# Substitutions in a minibinder directed at the FAD-binding domain of UDP-N-acetylenolpyruvoylglucosamine reductase

The target was the FAD-binding PCMH-type domain of UDP-N-acetylenolpyruvoylglucosamine reductase from *Anaplasma marginale*.

Target sequence: VGGVAEVVFKPSSVEDLAAFVRDTNLPISVVGVASNLIVRDGIVKGVVVKLGREFSYINCNGNIITAGCATLLSNLAVAAQESGISGLEFFVGIPGTVGGAIEMNAGAYGGDVASVLRSVRAVNEHGEICTLSNDDMRYSYREHGLVGKWIFVDATFVGACG

Starting minibinder sequence: SASMDEIIDAIIAILAKTSTKKVYVIFYDDPDPARGREYRREFRRRLRRRLDAEIEAGRIPRDVEVEFVDAADLSAWLRRNGRRRRRR

The predicted pose of the binder on its target:
């Protein structure tokens, strides 16, 4: 039988994502709000996980800001400014989502994710929901050093007041 | 690469083991159109059989939905279901 198909899964929560990851042996590709689906030449890789609106949120508490990985970096920067949180302005110049920034230790204007990240919530390849510290990410220039496959779901950043 | 049955297994797992009620299936073009049509027909037949069995057994709720999307329509589908529907 010829032909190819992919399934697109839009989890409603990190718990649903984790439950699916525990059950599947198929390769998983993750796409964000920007929809980075890749058209492949006839070969199905498995499951595409699309992190949608349920993963596009921003919560501020003092100088701490938590954002879902589907959140646009420009929206994060604006929300931080409106909340009086400094140190996150460099995100305004970076296209894409929080998830993409976490993947690449994104930076601009002398700042980067490593300089402001407190922690990341993520699902590991065994379907466990983990909180990874800044140190756990093992950041270097434009990359992280995590071993294994990870799906990032939200991130917590620390700025300064004023 | 994933076989037809492996993809169907994933659909069943998503619908049975998560709170998700809807999944999407993207069909990519086959260089041989007749083979592509046969693949889609067989895929739908196997999926319906598996889904009906799981619903009968009570493992999947009756109100689930599978939406099929042709890869040729993918750009338009993404605009209706992606960030281009946002206020930006």
């Amino acid at each position: 039988v010829g032909g190819v198909a992919e399934v697109v899964f839009k989890p409603s929560s990190v718990e649903d994502l984790a439950a699916f990851v525990r059950d599947t042996n198929l390769p998983i590709s993750v796409v964000g709000v920007a929809s980075n689906l890749i058209v492949r030449d006839g070969i199905v890789k498995g499951v595409v996980v699309k992190l949608g609106r349920e993963f596009s949120y921003i919560n501020c508490n003092g100088n701490i800001i938590t954002a879902g990985c589907a959140t646009l970096l420009s929206n994060l920067a604006v929300a931080a400014q409106e909340s009086g949180i400094s140190g996150l302005e460099f995100f305004v110049g970076i296209p894409g989502t929080v998830g993409g920034a976490i993947e690449m230790n994104a930076g601009a204007y002398g700042g980067d994710v490593a300089s402001v990240l407190r922690s990341v919530r993520a699902v590991n390849e065994h379907g466990e929901i983990c909180t990874l510290s800044n140190d756990d990410m093992r950041y270097s220039y434009r990359e992280h050093g995590l071993v294994g496959k990870w799906i990032f779901v939200d991130a917590t950043f620390v700025g300064a007041c004023g | 690469s994933a076989s037809m049955d492996e993809i169907i297994d994933a659909i069943i797992a998503i619908l049975a083991k998560t709170s998700t009620k809807k999944v999407y299936v993207i069909f990519y073009d086959d260089p041989d159109p007749a083979r592509g049509r046969e693949y889609r027909r067989e895929f739908r037949r196997r999926l319906r059989r598996r889904l009906d069995a799981e619903i009968e057994a009570g493992r999947i709720p009756r109100d689930v939905e599978v939406e099929f999307v042709d890869a040729a329509d993918l750009s338009a589908w993404l605009r209706r279901n992606g960030r281009r529907r946002r206020r930006r």

All structures and binding effects described here were computed rather than measured, and however plausible, they remain predictions.

## The first strand and the second helix

The first mutant carried Val23Tyr, in the binder's first strand, where valine only grazed the target's Val7 and Val8. The substitution was predicted to be a large loss for binding relative to the parent, the best design so far, which at this stage was the starting sequence. The mutant could not be placed on the target with confidence. The neighbouring binder residues Tyr24 and Ile26 formed backbone hydrogen bonds with the target's Val8 and Glu6, and a bulky ring in place of a compact, strand-favouring valine may have disturbed this pairing or the binder's own fold.

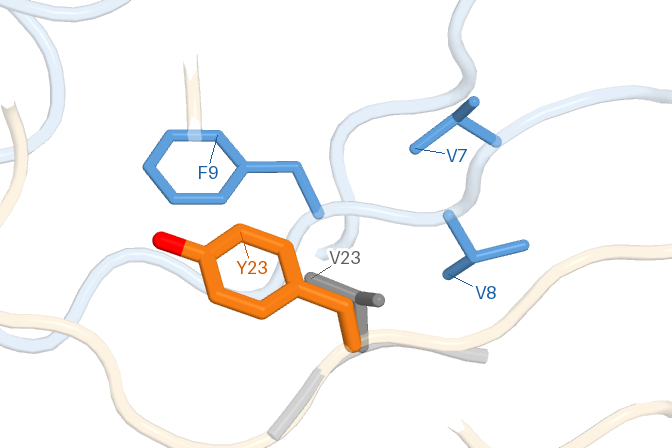
Val23Tyr near the target's Val7, Val8 and Phe9, with the old side chain in gray, the new one in orange and target residues in blue. Throughout, dashed lines are the polar contacts of just the one model drawn; only those that persist from model to model count as bonds in the text.

Arg35Thr altered the binder's second helix, where arginine rested against the target's Gly2. Introducing it produced no appreciable shift in predicted binding, and the parent was kept. Threonine only brushed Gly2, while elsewhere the binder's Leu74 met the target's Ile38 and its Arg85 approached the like-charged target Arg53. The contact with Gly2 probably contributed little.

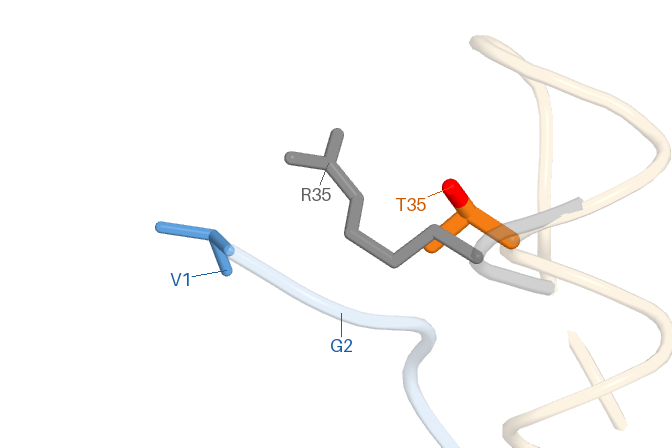
Arg35Thr beside the target's Val1 and Gly2.

One turn further along the helix, Tyr39Ser replaced a ring that lay across the target's Val1, Gly2, Gly3, Val4 and Ala5. Of the parent and this mutant, the better predicted binder was the parent, by a wide margin. No reliable bound arrangement emerged for the mutant. Small target residues leave their backbone accessible to a broad, flat side chain, and serine was presumably far too short to cover that surface.

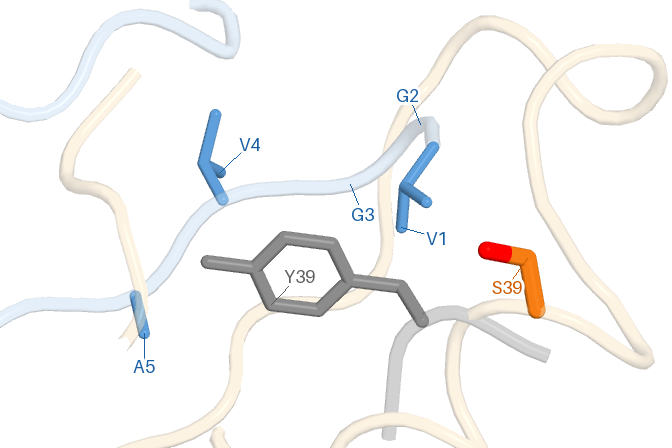
Tyr39Ser with target residues Val1 to Ala5, the mutant superimposed on the parent's pose.

## The carboxy-terminal tail and the loop after the first helix

Arg86Ala fell in the binder's arginine-rich tail, at a residue that made only glancing contact with the target's Arg53 and Leu72. With this substitution, computed binding came out about equal to that of the parent, which was retained. Alanine had no persistent contact with the target, suggesting that the arginine had been incidental to the interface.

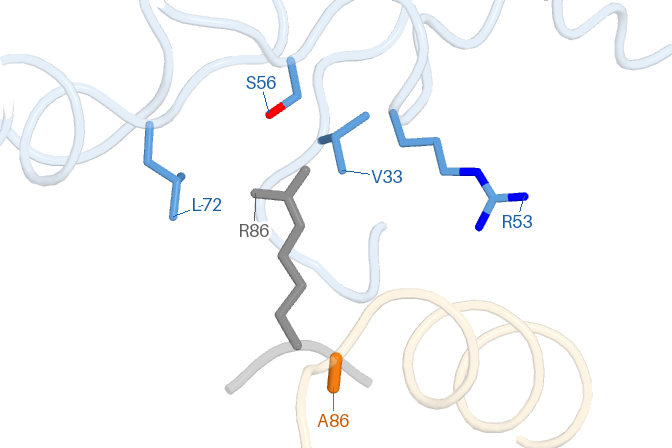
Arg86Ala with the target's Val33, Arg53, Ser56 and Leu72.

Thr18Gly removed a side chain that sat against the target's Asp16, in the loop following the binder's first helix. With glycine in place, modelled binding was far weaker than for the parent. Glycine made no lasting contact, and although the binder's Thr20 gained a hydrogen bond to Asp16, its Ser19 lost one to the target's Ser12. In the first helix, Glu6 and Ala10 also parted from the target's Leu26 and Phe20, respectively. Glycine's flexibility may have loosened a loop that positioned both its own polar groups and the preceding helix.

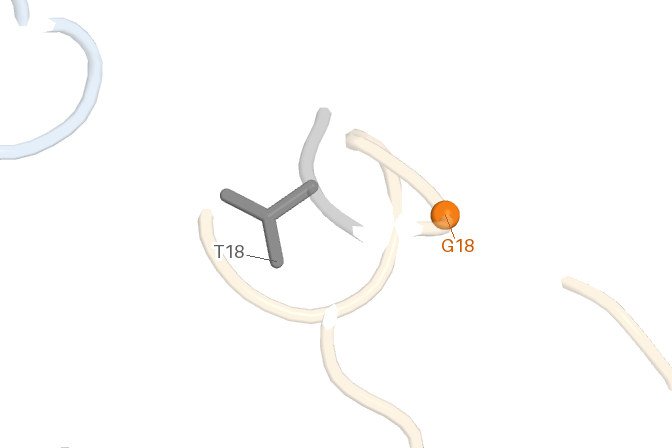
Thr18Gly, with the parent superimposed on the mutant's pose and no target residue near enough to be drawn.

## The amino terminus and the helical contacts

Ala2Pro lay at the binder's amino terminus, where alanine lightly touched the target's Leu26 and Val44. The substitution was a predicted gain for binding, and this mutant became the parent. Proline nestled against the target's Leu26 and Lys45. The binder's Ile7 gained contact with the target's Glu6, and its Tyr28 with Lys45, whereas its own Glu6 and Ala10 lost their contacts with Leu26 and Phe20. The proline ring probably supplied more nonpolar surface while restraining the backbone ahead of the first helix.

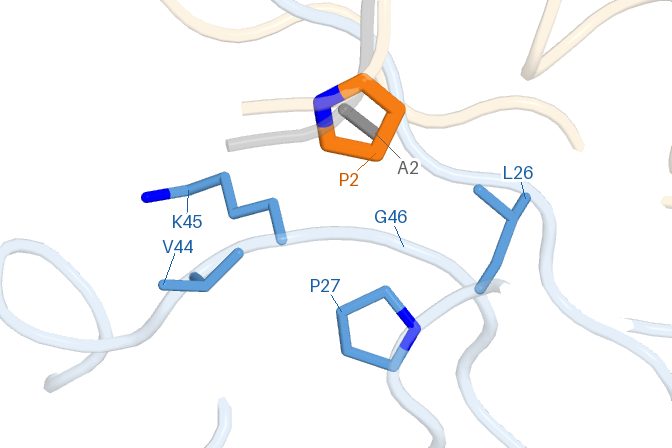
Ala2Pro among the target's Leu26, Pro27, Val44, Lys45 and Gly46.

Ile7Asp, made on this new parent, replaced a first-helix residue that fitted against the target's Ala5, Glu6 and Gly46. Introducing it brought a steep decline in predicted binding. Aspartate contacted the target's Val7 instead; the binder's Pro2 lost its hold on Leu26 and Lys45, and its Tyr24 no longer leaned on Val8. A carboxylate is costly to bury among nonpolar groups, and the nearby target Glu6 may have repelled it as well.

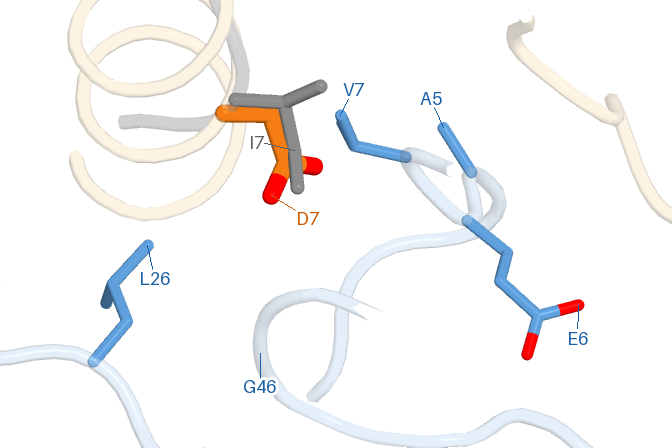
Ile7Asp with the target's Ala5, Glu6, Val7, Leu26 and Gly46.

Phe43Met exchanged a second-helix ring that abutted the target's Ala5 for a flexible nonpolar chain. Between the parent and this mutant, neither was the clearly better predicted binder, so the parent stood. Methionine only skimmed Ala5, and the binder's Ile7 lost contact with the target's Glu6 and Gly46. Close aromatic contact thus seemed dispensable here, at least when the replacement was sizeable and hydrophobic.

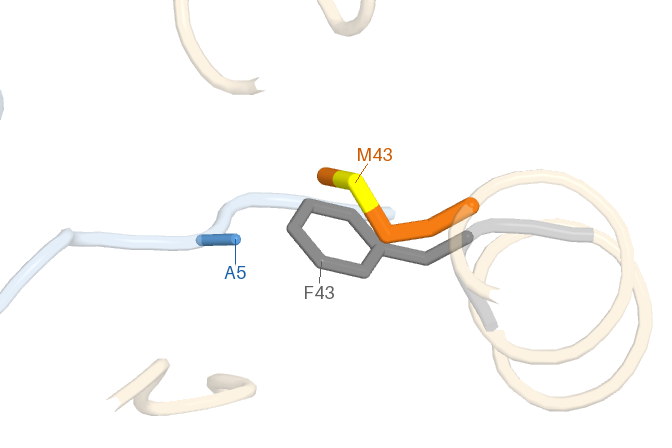
Phe43Met next to the target's Ala5.

Ala13Ile enlarged a first-helix residue that had no consistent contact with the target. With isoleucine, binding was predicted to be stronger than for the parent, and the substitution was carried forward alongside Ala2Pro. The new side chain reached Phe20 and Asp23 on a target helix. The binder's Ala10 regained Phe20 and its Leu74 met Ile38, although Ile7 gave up the target's Glu6 and Gly46. Isoleucine most likely bridged a gap that alanine could not, extending the hydrophobic cover that the binder's Ile14 already gave to Phe20.

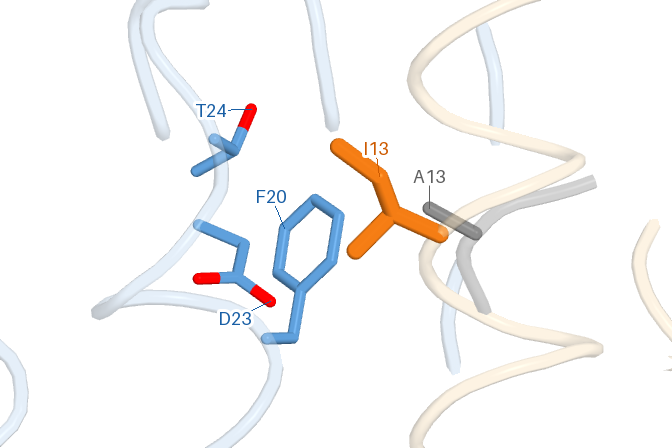
Ala13Ile facing the target's Phe20, Asp23 and Thr24.

Arg35Ala returned to the second helix, where the arginine of the current parent no longer held any stable contact with the target. With alanine in place, expected binding was about the same as for the parent, and the substitution was not adopted. Alanine came marginally into contact with the target's Gly2, and the binder's Leu74 left Ile38. As with threonine earlier, the result suggested that this position needed neither length nor positive charge.

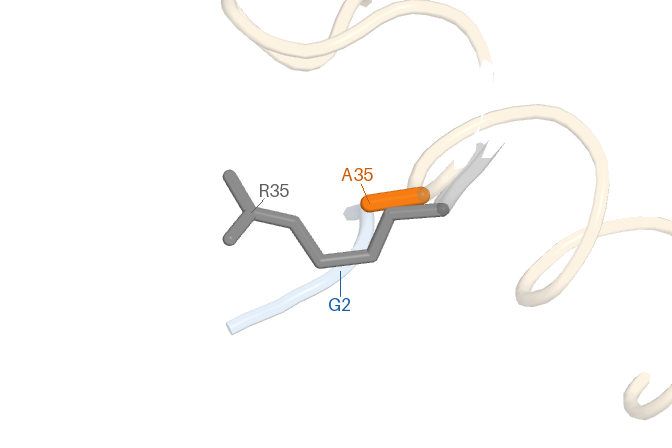
Arg35Ala near the target's Gly2.

## The polar loop, the paired strand and the tail

Ser19Thr affected a binder loop residue that formed hydrogen bonds to the target's Ser12 and Asp16, also engaging Asp16 through its backbone. The substitution was neutral for predicted binding, leaving the parent unchanged. Threonine preserved these bonds and additionally pressed against Asp16. The hydroxyl shared by serine and threonine was probably what mattered, with the extra methyl group accommodated but adding little.

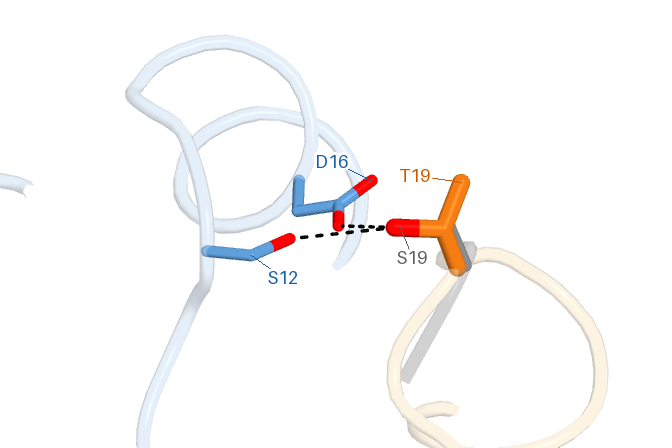
Ser19Thr with the target's Ser12 and Asp16.

Arg86Lys kept the positive charge of a tail residue that, in this parent, did not engage the target in any sustained way. Introducing it gave no real change in modelled binding, and the parent was retained. Lysine likewise stayed clear of the target. Together with the earlier alanine mutant, this implied that charge at position 86 mattered little.

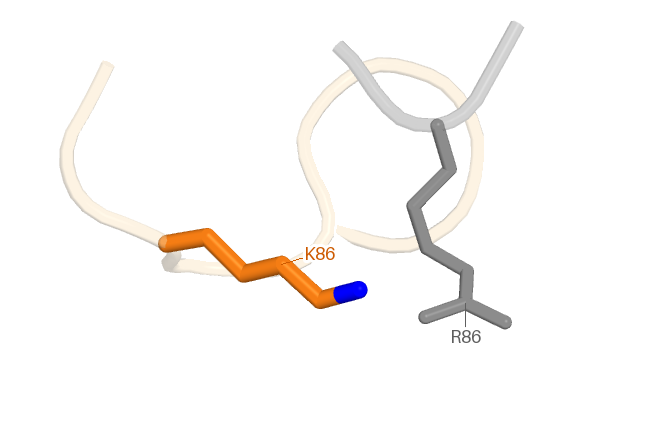
Arg86Lys, with the parent overlaid on the mutant's pose and no target residue within drawing range.

Phe27Asp lay in the binder's first strand, where phenylalanine rested on the target's Ala5. Of the two designs, the parent was by far the better predicted binder. Aspartate formed no stable contact with the target. The binder's Ile26 and Trp77 gained contacts with the target's Glu6 and Val8, respectively, while Leu74 lost Ile38. The substitution probably both uncovered Ala5 and placed a charged residue, poorly suited to strands, between Ile26 and Tyr28, whose backbones paired with the target.

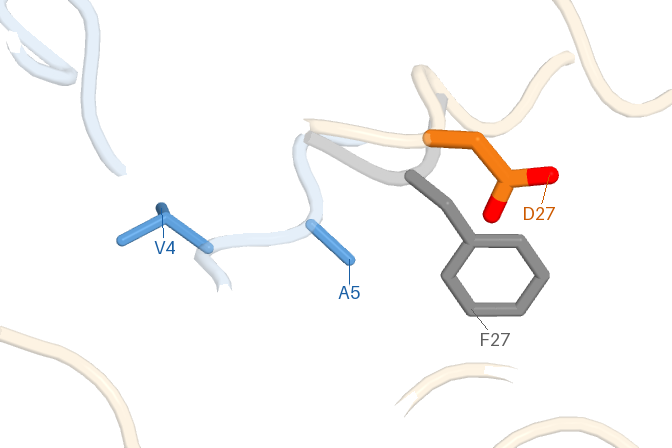
Phe27Asp beside the target's Val4 and Ala5.

Arg85Pro replaced another tail arginine that lacked a regular partner on the target. With proline, computed binding came out level with that of the parent, which stayed in place. Proline found no partner either, and its backbone restraint was presumably too remote from the interface to matter.

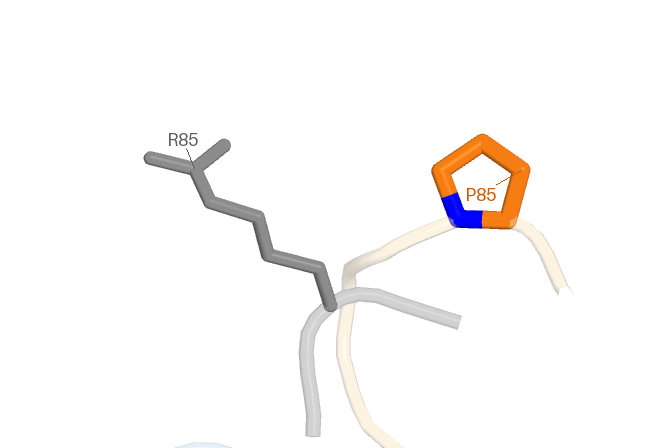
Arg85Pro, with the parent laid over the mutant's pose and no target residue close enough to appear.

Arg87Ala shortened the binder's penultimate residue, which also had no enduring contact with the target. With alanine in place, predicted binding was essentially that of the parent, and the substitution was not kept. Alanine remained unengaged, and the binder's Leu74 lost contact with the target's Ile38. That contact had appeared or vanished in other neutral mutants too, so it was probably of minor importance.

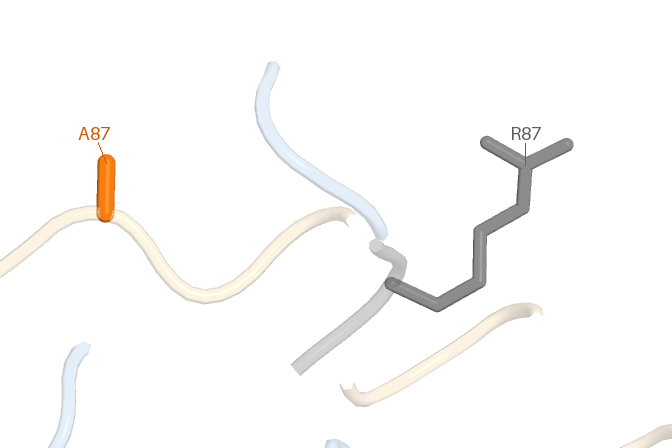
Arg87Ala, with the parent aligned to the mutant's pose and no target residue near enough to be shown.

## The interface as a whole

The best design combined Ala2Pro and Ala13Ile. It was predicted to bind far better than the starting minibinder, and its interface was modelled with confidence.

Final minibinder sequence: SPSMDEIIDAIIIILAKTSTKKVYVIFYDDPDPARGREYRREFRRRLRRRLDAEIEAGRIPRDVEVEFVDAADLSAWLRRNGRRRRRR

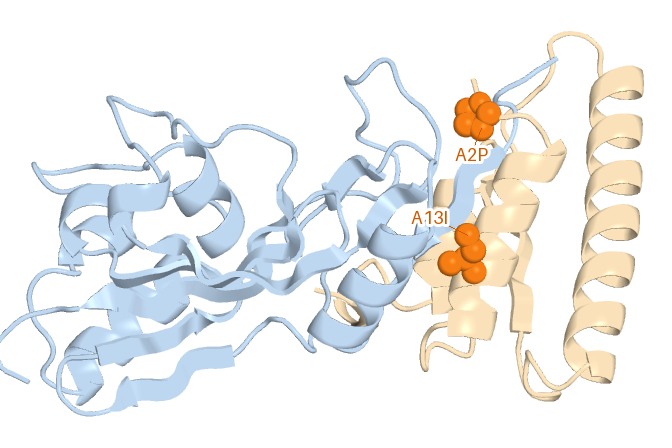
The whole final complex, with the target in pale blue, the binder in pale orange and the side chains that differ from the start as orange spheres.

The predictions favoured a binder that paired a strand with the target's Val4 to Val8 segment, through the backbones of Tyr24, Ile26 and Tyr28, and surrounded that pairing with nonpolar side chains. Around the target's Val4 and Ala5, they favoured aromatic rings at binder positions 27 and 39, isoleucine at 7, and phenylalanine or methionine at 43. Proline at 2 suited the target's Leu26 and Lys45, while isoleucine at 13 joined Ala10 and Ile14 over its Phe20.

At the polar edge, the favoured arrangement kept threonine at binder position 18 and a small hydroxyl-bearing residue at 19, facing the target's Ser12 and Asp16. The salt bridge from the binder's Lys17 to the target's Asp23 persisted, as did the contacts of Ile11 with Val7 and Thr20 with Phe9, though none of these binder residues was varied. Positions 35 and 85 to 87 tolerated every replacement tried. The predictions disfavoured aspartate at the nonpolar positions 7 and 27, a side chain as small as serine at 39, glycine at 18, and the bulk of tyrosine at 23.